Minibinder variants against a leucine-binding protein domain-containing protein

The target is a leucine-binding protein domain-containing protein from Pseudomonadota, or possibly one domain of it.

Target sequence: MLQKVRDAKPDALFVFLPSGQGAAFMKQFAERGLDKAGIRLIGTGDITDDDQLNDMGDVALGVVTAHHYAAAHKSAVNQKFVEAFEKANNGLRPNFMAVGGYDGMRVIYEAAKATKGGSGDALLEAMKGQIFESPRGPMFIDAQTRDVVHNIYIRKVEKVGGQLFNQEFATIKDVKDPGKTK

Starting binder: GRRVRLAEVTFVRLAPDRYEQEPVRDADEPPARVLTPSLRQQALWLARAVFGNEPDPTRRPRIVALRVD

Predicted structure:
């Protein structure tokens, strides 16, 4: 498959991968020489997932991705979250799944407080329209569809202090999460 | 089993803030089976971010899309 990409000589390769496959893909990308063929690598955030990024090496430098979370996100909420997560997990950098779990529990907890331990439709109703400052950035539950609405950030892999980070440089605000199959 | 899907997707800059996707030819699969609406939107945001400052209006960046399931 990557040989066909190399032969096509595109200006960029846009990639979607299942979670966890970024490091293996990056290895193949380098082994097939695509990193030296003038082909820009772009794609969804899984290709440079934060918990694998430092293992990918310099082939990952300059990769541009779109995603709702980067561990390098510059906010006080995220800085505290990253620090706490790394302390609790032997220095492991959090990724978007860790933030999803954290936010999911927080939303449920706040709704349960508002309904005094309610459940079912009362809990769902209390979750609607809440605006949260997540480690990812601002987010809310759409009152009509119950979909998560959050920002999508455009990030570029850069080396800072000897480590690789997804550094954000553009923001697409208030994007409804359409799910994987859409 | 990992399934790999490939389509060539060409984006043409029609204005500083507007890109269009050209029809794909001789692809292994139709573009809609490789690029869902969500993935297509992300590809357009990324094309704009990476190629949007290109000063030559005749420059037509070619982007190949690869999807692994």
């Amino acid at each position: 498959m990557l040989q066909k990409v190399r032969d096509a000589k595109p200006d960029a390769l846009f990639v979607f991968l299942p979670s966890g496959q970024g490091a293996a893909f990056m290895k193949q990308f380098a082994e097939r020489g695509l990193d030296k063929a003038g082909i820009r690598l772009i794609g969804t955030g899984d290709i440079t997932d934060d918990d694998q990024l430092n293992d990918m090496g310099d082939v990952a430098l300059g990769v541009v991705t779109a995603h709702h979370y980067a561990a390098a996100h510059k906010s006080a909420v995220n800085q505290k979250f990253v620090e706490a997560f790394e302390k609790a997990n032997n220095g492991l950098r959090p990724n978007f799944m860790a933030v999803g779990g954290y936010d999911g529990m927080r939303v449920i907890y706040e709704a349960a407080k508002a309904t005094k331990g309610g459940s079912g439709d009362a809990l769902l109703e209390a979750m609607k329209g809440q605006i949260f400052e997540s480690p990812r950035g601002p987010m809310f539950i759409d009152a009509q569809t119950r979909d998560v609405v959050h920002n999508i950030y455009i990030r570029k892999v850069e080396k800072v202090g000897g480590q690789l980070f997804n550094q954000e440089f553009a923001t697409i605000k208030d994007v409804k999460d359409p799910g994987k199959t859409k | 089993g990992r399934r790999v899907r490939l389509a060539e997707v060409t984006f043409v800059r029609l204005a500083p803030d507007r890109y269009e996707q050209e029809p794909v030819r001789d692809a292994d699969e139709p573009p809609a089976r490789v690029l869902t609406p969500s993935l297509r939107q992300q590809a357009l945001w990324l094309a704009r971010a990476v190629f949007g400052n290109e000063p030559d209006p005749t420059r037509r960046p070619r982007i190949v899309a690869l999807r692994v399931d």

Every structure and binding outcome described here is a computed prediction, and none has been measured in an assay.

Mutant 1 changes Asp69 to Asn at the binder's C terminus. Per the model, this probably does not alter affinity for the target. Aspartate and asparagine both only graze the target's Pro18, so the negative charge on this side chain seems to matter little. The starting binder remains the working design, the one each new mutant is made from and compared with.

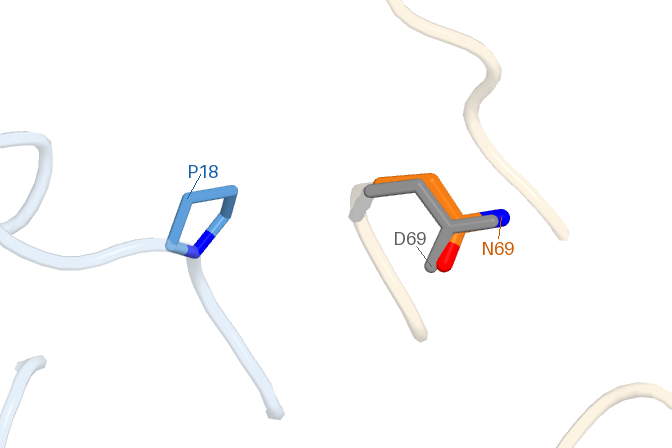
Binder Asp69 to Asn beside target Pro18, with the old side chain in gray, the new one in orange and the target residue in blue. In every panel, a dashed line is a polar contact in that particular model; a bond that most other predictions lack is treated as absent in the text.

Mutant 2, Thr36 to Ser in a binder loop, versus the working design: predicted to be equivalent. Neither residue keeps up a contact with the target. Serine retains the hydroxyl and gives up only a methyl group, a small change at a position with no apparent part in the interface. Thr36 stays.

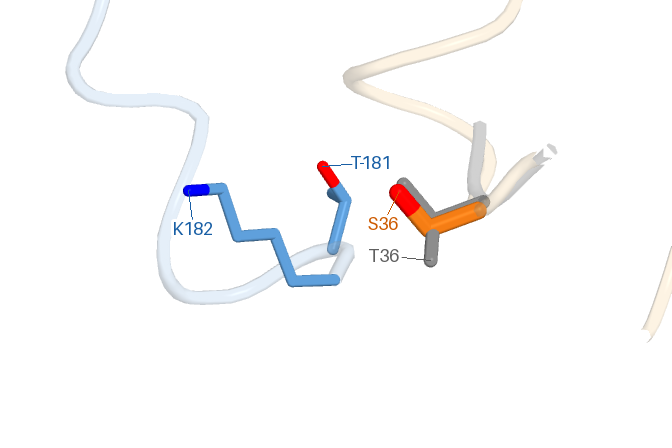
Binder Thr36 to Ser, shown with target Thr181 and Lys182.

Mutant 3 changes Asp28 to Phe in a binder loop, an edit expected to improve binding. The aspartate forms a salt bridge with Lys4 on a target helix, whereas the phenylalanine rests against target Ala8, a turn further along. Elsewhere, binder Leu66 loses its contact with target Phe25. An exposed salt bridge often contributes little because water competes for both charges, so covering a small nonpolar patch with a ring may be the better trade. Phe28 is carried forward into the working design.

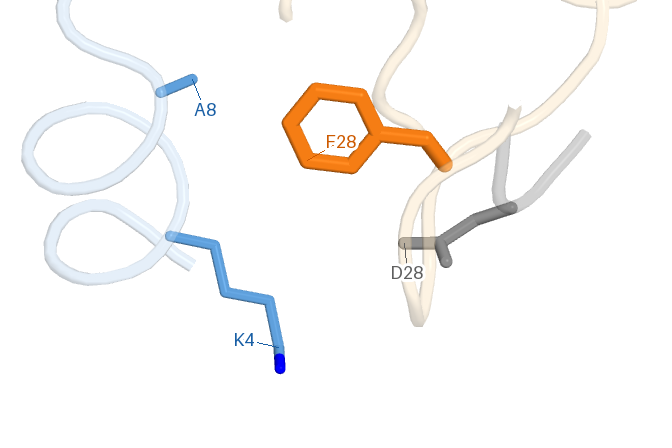
Binder Asp28 to Phe, shown with target Lys4 and Ala8.

Mutant 4 changes Trp45 to Ile in the binder's helix. With this edit included, the binder is predicted to underperform the working design. Tryptophan spans a hydrophobic patch made of the target's Ile152, Ile172 and Val175, while isoleucine reaches only Ile172. Binder Leu6 also parts from target Met1, and the salt bridge from binder Arg59 to target Asp11 is lost. Isoleucine is nonpolar enough, but it appears too small to cover the patch. The edit is dropped.

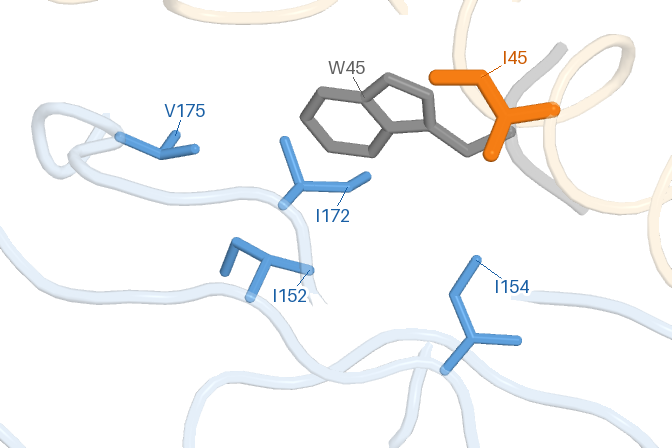
Binder Trp45 to Ile, shown with target Ile152, Ile154, Ile172 and Val175.

Mutant 5 changes the same binder residue, Trp45, to Ser. According to the model, this probably lowers affinity. In place of the broad contact made by the indole ring, the small polar serine just brushes target Ile154 and Ile172. Binder Ala49 now meets target Ile154 and binder Leu6 meets target Val5, but these additions apparently cannot make up for the missing ring. Trp45 stays.

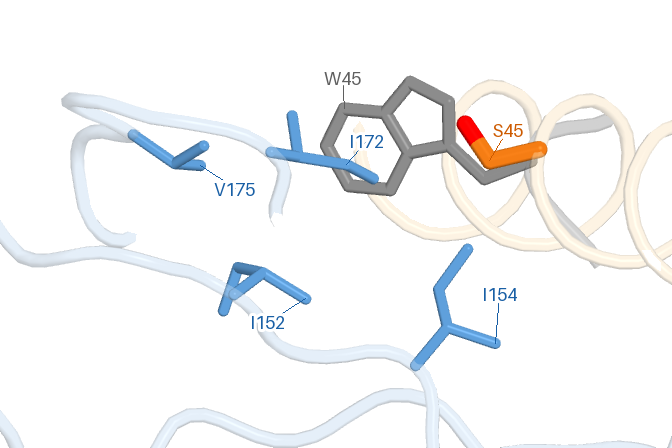
Binder Trp45 to Ser, with target Ile152, Ile154, Ile172 and Val175 nearby.

Mutant 6, binder Phe28 to Val, against the working design: weaker in the prediction. The contact with target Ala8 disappears, and valine finds no lasting partner of its own, although binder Ile63 picks up a contact with target Ile42. This suggests that a nonpolar side chain at this loop position needs enough length to reach the target helix. The working design keeps Phe28.

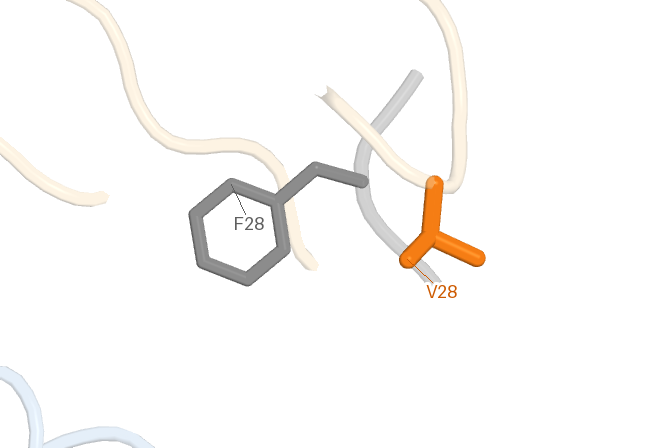
Binder Phe28 to Val, with the old binder overlaid on the new pose and no target residue near enough to draw.

Mutant 7 changes Ile63 to Phe in the binder's third strand and is expected to weaken binding. Isoleucine lies against target Ala12, and phenylalanine keeps that contact while extending to target Ile42. The contacts alone do not explain the decline. Since binder Arg62 and Val64 on either side hydrogen bond to the target's backbone, one possibility is that a bulkier residue strains the pairing. The edit is not kept.

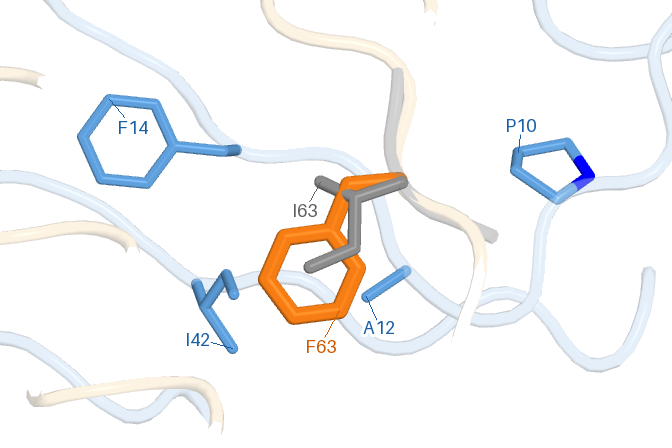
Binder Ile63 to Phe, shown with target Pro10, Ala12, Phe14 and Ile42.

Mutant 8 changes Trp45 to Phe. As long as it carries this edit, the binder is expected to trail the working design. The smaller ring holds on to target Ile172 but lets go of Ile152 and Val175. Binder Leu6 gains a contact with target Val5, and binder Arg59 loses its salt bridge to target Asp11. With isoleucine, serine and phenylalanine all falling short, the likely requirement is the size and reach of the indole, which aromatic character alone does not supply. Trp45 is retained.

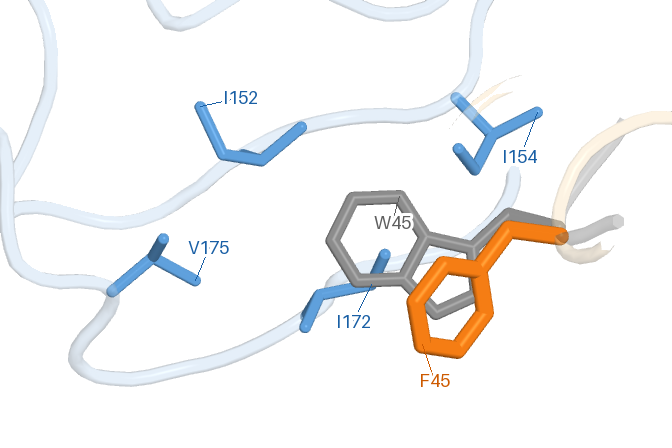
Binder Trp45 to Phe, alongside target Ile152, Ile154, Ile172 and Val175.

Mutant 9 changes Leu46 to Asn in the binder's helix. Per the model, affinity for the target probably falls. Leucine sits in a largely nonpolar pocket lined by the target's Phe14, Ile42, Gly43, Val64, Thr65, Ala66 and Ile154. Asparagine packs against only Ile42 and Thr65 and forms a hydrogen bond to the backbone of Gly43. The salt bridge between binder Arg59 and target Asp11 also goes. The new hydrogen bond probably does not repay the lost packing and the cost of stripping water from an amide. Leu46 stays.

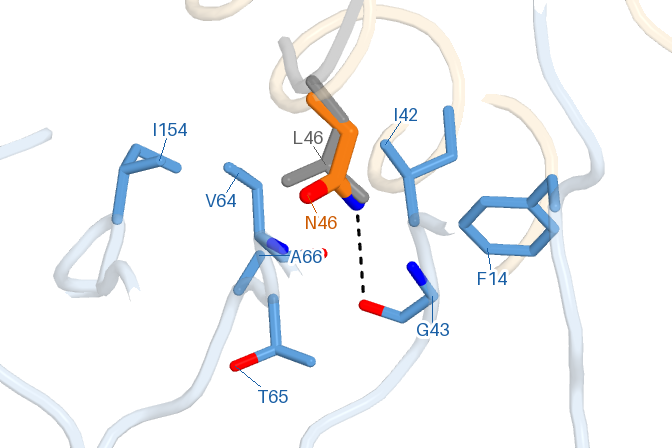
Binder Leu46 to Asn among target Phe14, Ile42, Gly43, Val64, Thr65, Ala66 and Ile154.

Mutant 10, Gln42 to His in the binder's helix, versus the working design: computed to be about equal. Both side chains lean on target Phe14. Each is polar, of moderate size and flat at its tip, which may be why they are interchangeable against this ring. The working design keeps Gln42.

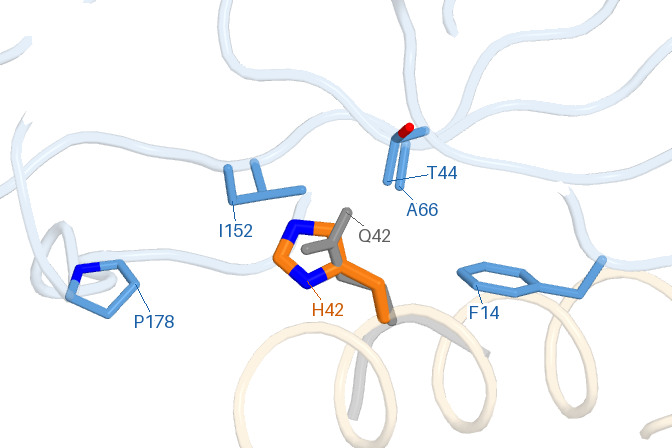
Binder Gln42 to His, shown with target Phe14, Thr44, Ala66, Ile152 and Pro178.

Mutant 11 changes Phe51 to Asp near the end of the binder's helix and is expected to weaken binding greatly. Phenylalanine lies against the target's Asp11, Ala12 and Arg40, whereas aspartate makes no stable contact. The binder shifts on the target, with binder Leu46 losing target Ala66 and binder Val50 losing target Val64. The ring seems to help seat the whole helix. A carboxylate may also be repelled by target Asp11, and it forms no salt bridge with target Arg40. The edit is discarded.

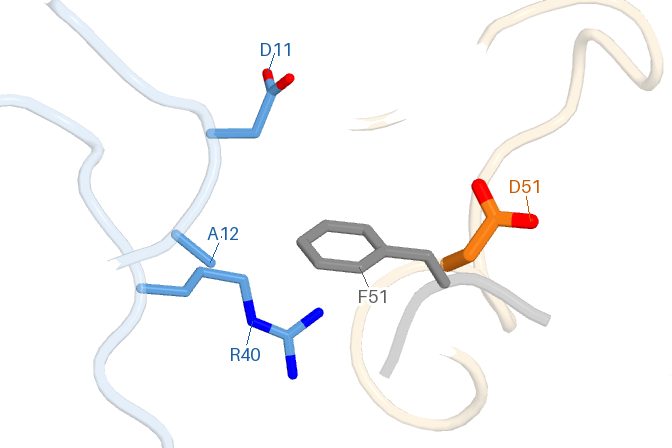
Binder Phe51 to Asp, shown with target Asp11, Ala12 and Arg40.

Mutant 12 changes Leu39 to Gln, early in the binder's helix. With this edit in place, the binder is predicted to fall behind the working design. Leucine touches both Phe14 and Phe16 on a target strand, and glutamine keeps only Phe16. Binder Leu6, Ile63 and Ala65 gain contacts with target Val5, Ile42 and Phe14, respectively. Even so, a polar amide appears to suit this aromatic surface less well than a hydrocarbon does. Leu39 stays.

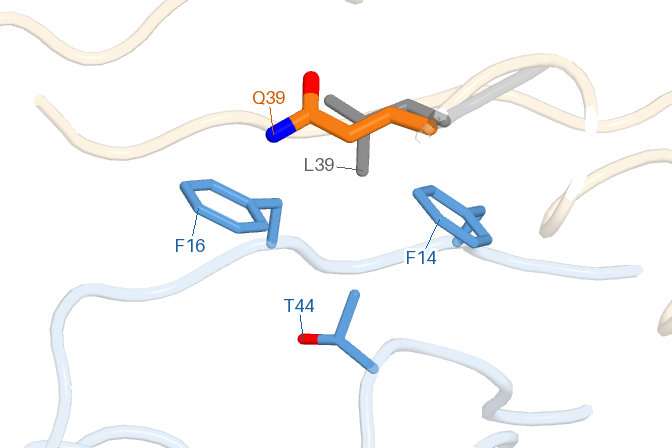
Binder Leu39 to Gln, shown with target Phe14, Phe16 and Thr44.

Mutant 13 changes Arg67 to Phe in the binder's third strand. The model indicates that this probably lowers affinity. Both residues lie against target Phe16, and binder Leu6, Ile63 and Ala65 gain the same contacts as in the previous mutant, so the contacts offer no clear cause. Arginine can interact favorably with an aromatic ring through its positive charge, but whether it does so here is conjecture. Arg67 is retained.

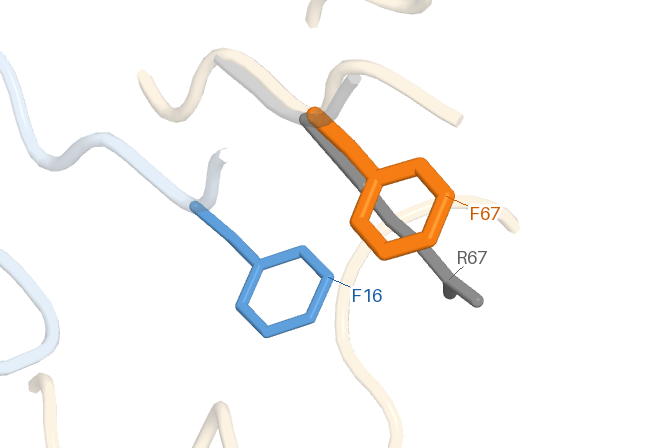
Binder Arg67 to Phe beside target Phe16.

Mutant 14, binder Ile63 to Arg, compared with the working design: predicted to be weaker. Instead of packing against target Ala12, the new arginine takes up the role that binder Arg62 plays in the working design. It hydrogen bonds to the backbone of target Ala8 and Lys9, which Arg62 releases, and its own backbone pairs with target Asp11 and Ala12. Binder Arg60 replaces Arg59 in the salt bridge to target Asp11, binder Val64 moves onto target Ala12, and binder Ala65 onto target Pro10. Together these changes suggest that the strand slips by a residue into a less favorable register. Ile63 stays.

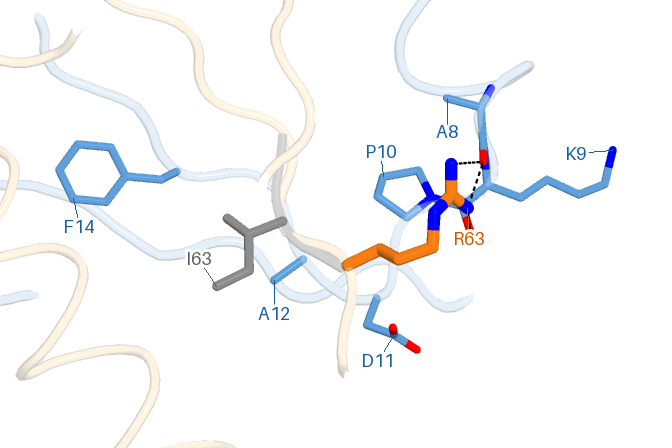
Binder Ile63 to Arg, shown with target Ala8, Lys9, Pro10, Asp11, Ala12 and Phe14.

Mutant 15 changes Gln21 to Ile in the binder's second strand and is expected to improve binding greatly. Neither residue is in sustained contact with the target, so the interface contacts do not account for the gain. Isoleucine is branched at its beta carbon and favors strands, and it may steady the binder's own fold, though that is only an inference. Ile21 joins Phe28 in the working design.

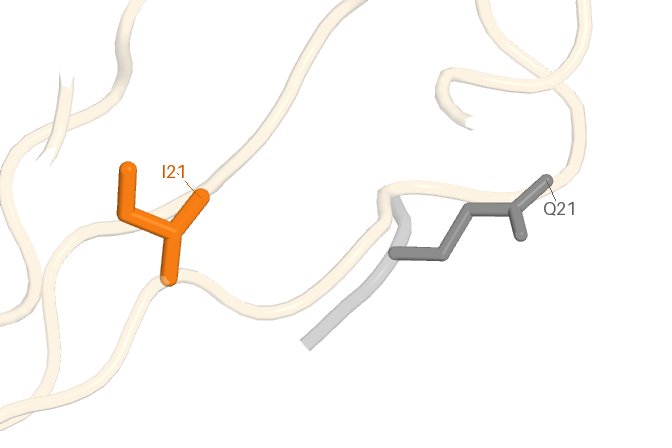
Binder Gln21 to Ile, with the old binder overlaid on the new pose and no target residue near enough to draw.

Mutant 16 changes Leu39 to Val. With this edit included, the binder is predicted to track the working design closely. Valine preserves the contacts with target Phe14 and Phe16, and binder Arg62 gains one with target Pro10. Set beside the glutamine result, this suggests that nonpolar character matters more here than exact length. Leu39 remains in the working design.

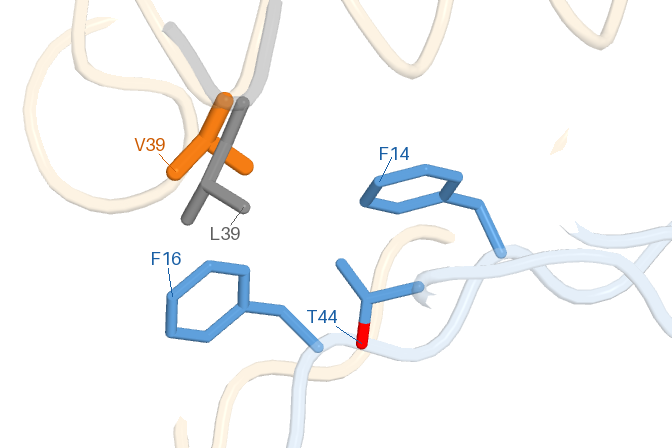
Binder Leu39 to Val, alongside target Phe14, Phe16 and Thr44.

Mutant 17 changes Gln41 to Arg in the binder's helix. Per the model, affinity for the target is probably unchanged. Glutamine has no regular partner on the target, and the longer arginine only skims the target's Val175, Lys176 and Pro178. Such glancing contact at the rim seems to add little, and the edit is not carried forward.

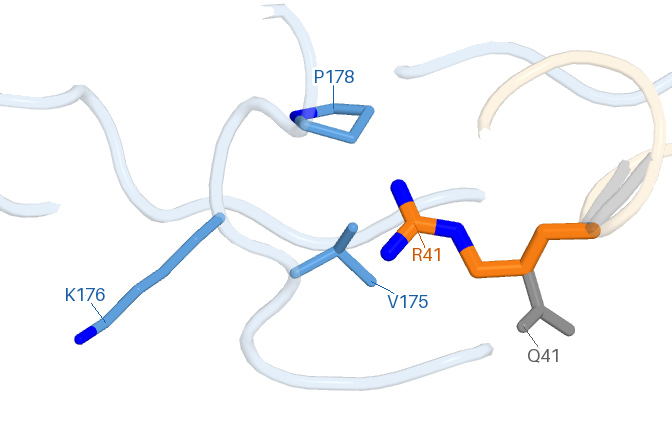
Binder Gln41 to Arg, shown with target Val175, Lys176 and Pro178.

The best design of the series is mutant 15, which differs from the starting binder by Gln21 to Ile and Asp28 to Phe. It ranks far above the start in predicted binding, and its interface is modelled with confidence.

Final binder: GRRVRLAEVTFVRLAPDRYEIEPVRDAFEPPARVLTPSLRQQALWLARAVFGNEPDPTRRPRIVALRVD

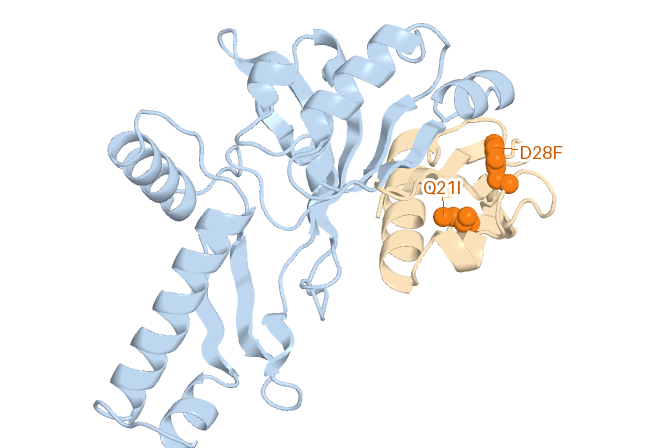
The whole final complex, with the target in pale blue, the binder in pale orange and the side chains that differ from the start as orange spheres.

For this target, the predictions favor a binder that pairs a strand with the target's backbone and lays a helix over the neighboring nonpolar surface. On the strand, binder Arg62, Val64, Leu66 and Val68 make backbone hydrogen bonds along the target from Asp11 to Phe16. The side chain of binder Arg62 reaches the backbone of target Ala8 and Lys9, and binder Arg59 adds a salt bridge to target Asp11. Within this strand, isoleucine is preferred over phenylalanine or arginine at position 63, and arginine over phenylalanine at 67.

On the binder's helix, the predictions favor an aliphatic residue such as leucine or valine at 39 for target Phe14 and Phe16, tryptophan at 45 to span target Ile152, Ile172 and Val175, leucine at 46 to fill the pocket, and phenylalanine at 51 to seat the far end. Outside the helix and the paired strand, they favor phenylalanine at binder position 28, which reaches target Ala8, and isoleucine at 21, which brings the largest predicted gain without any lasting contact. Binder positions 36, 41, 42 and 69 tolerate the polar swaps tried. The changes the predictions disfavor are smaller side chains at 28 or 45, polar ones at 39 or 46, edits that disturb the strand's register and, above all, aspartate in place of the ring at 51.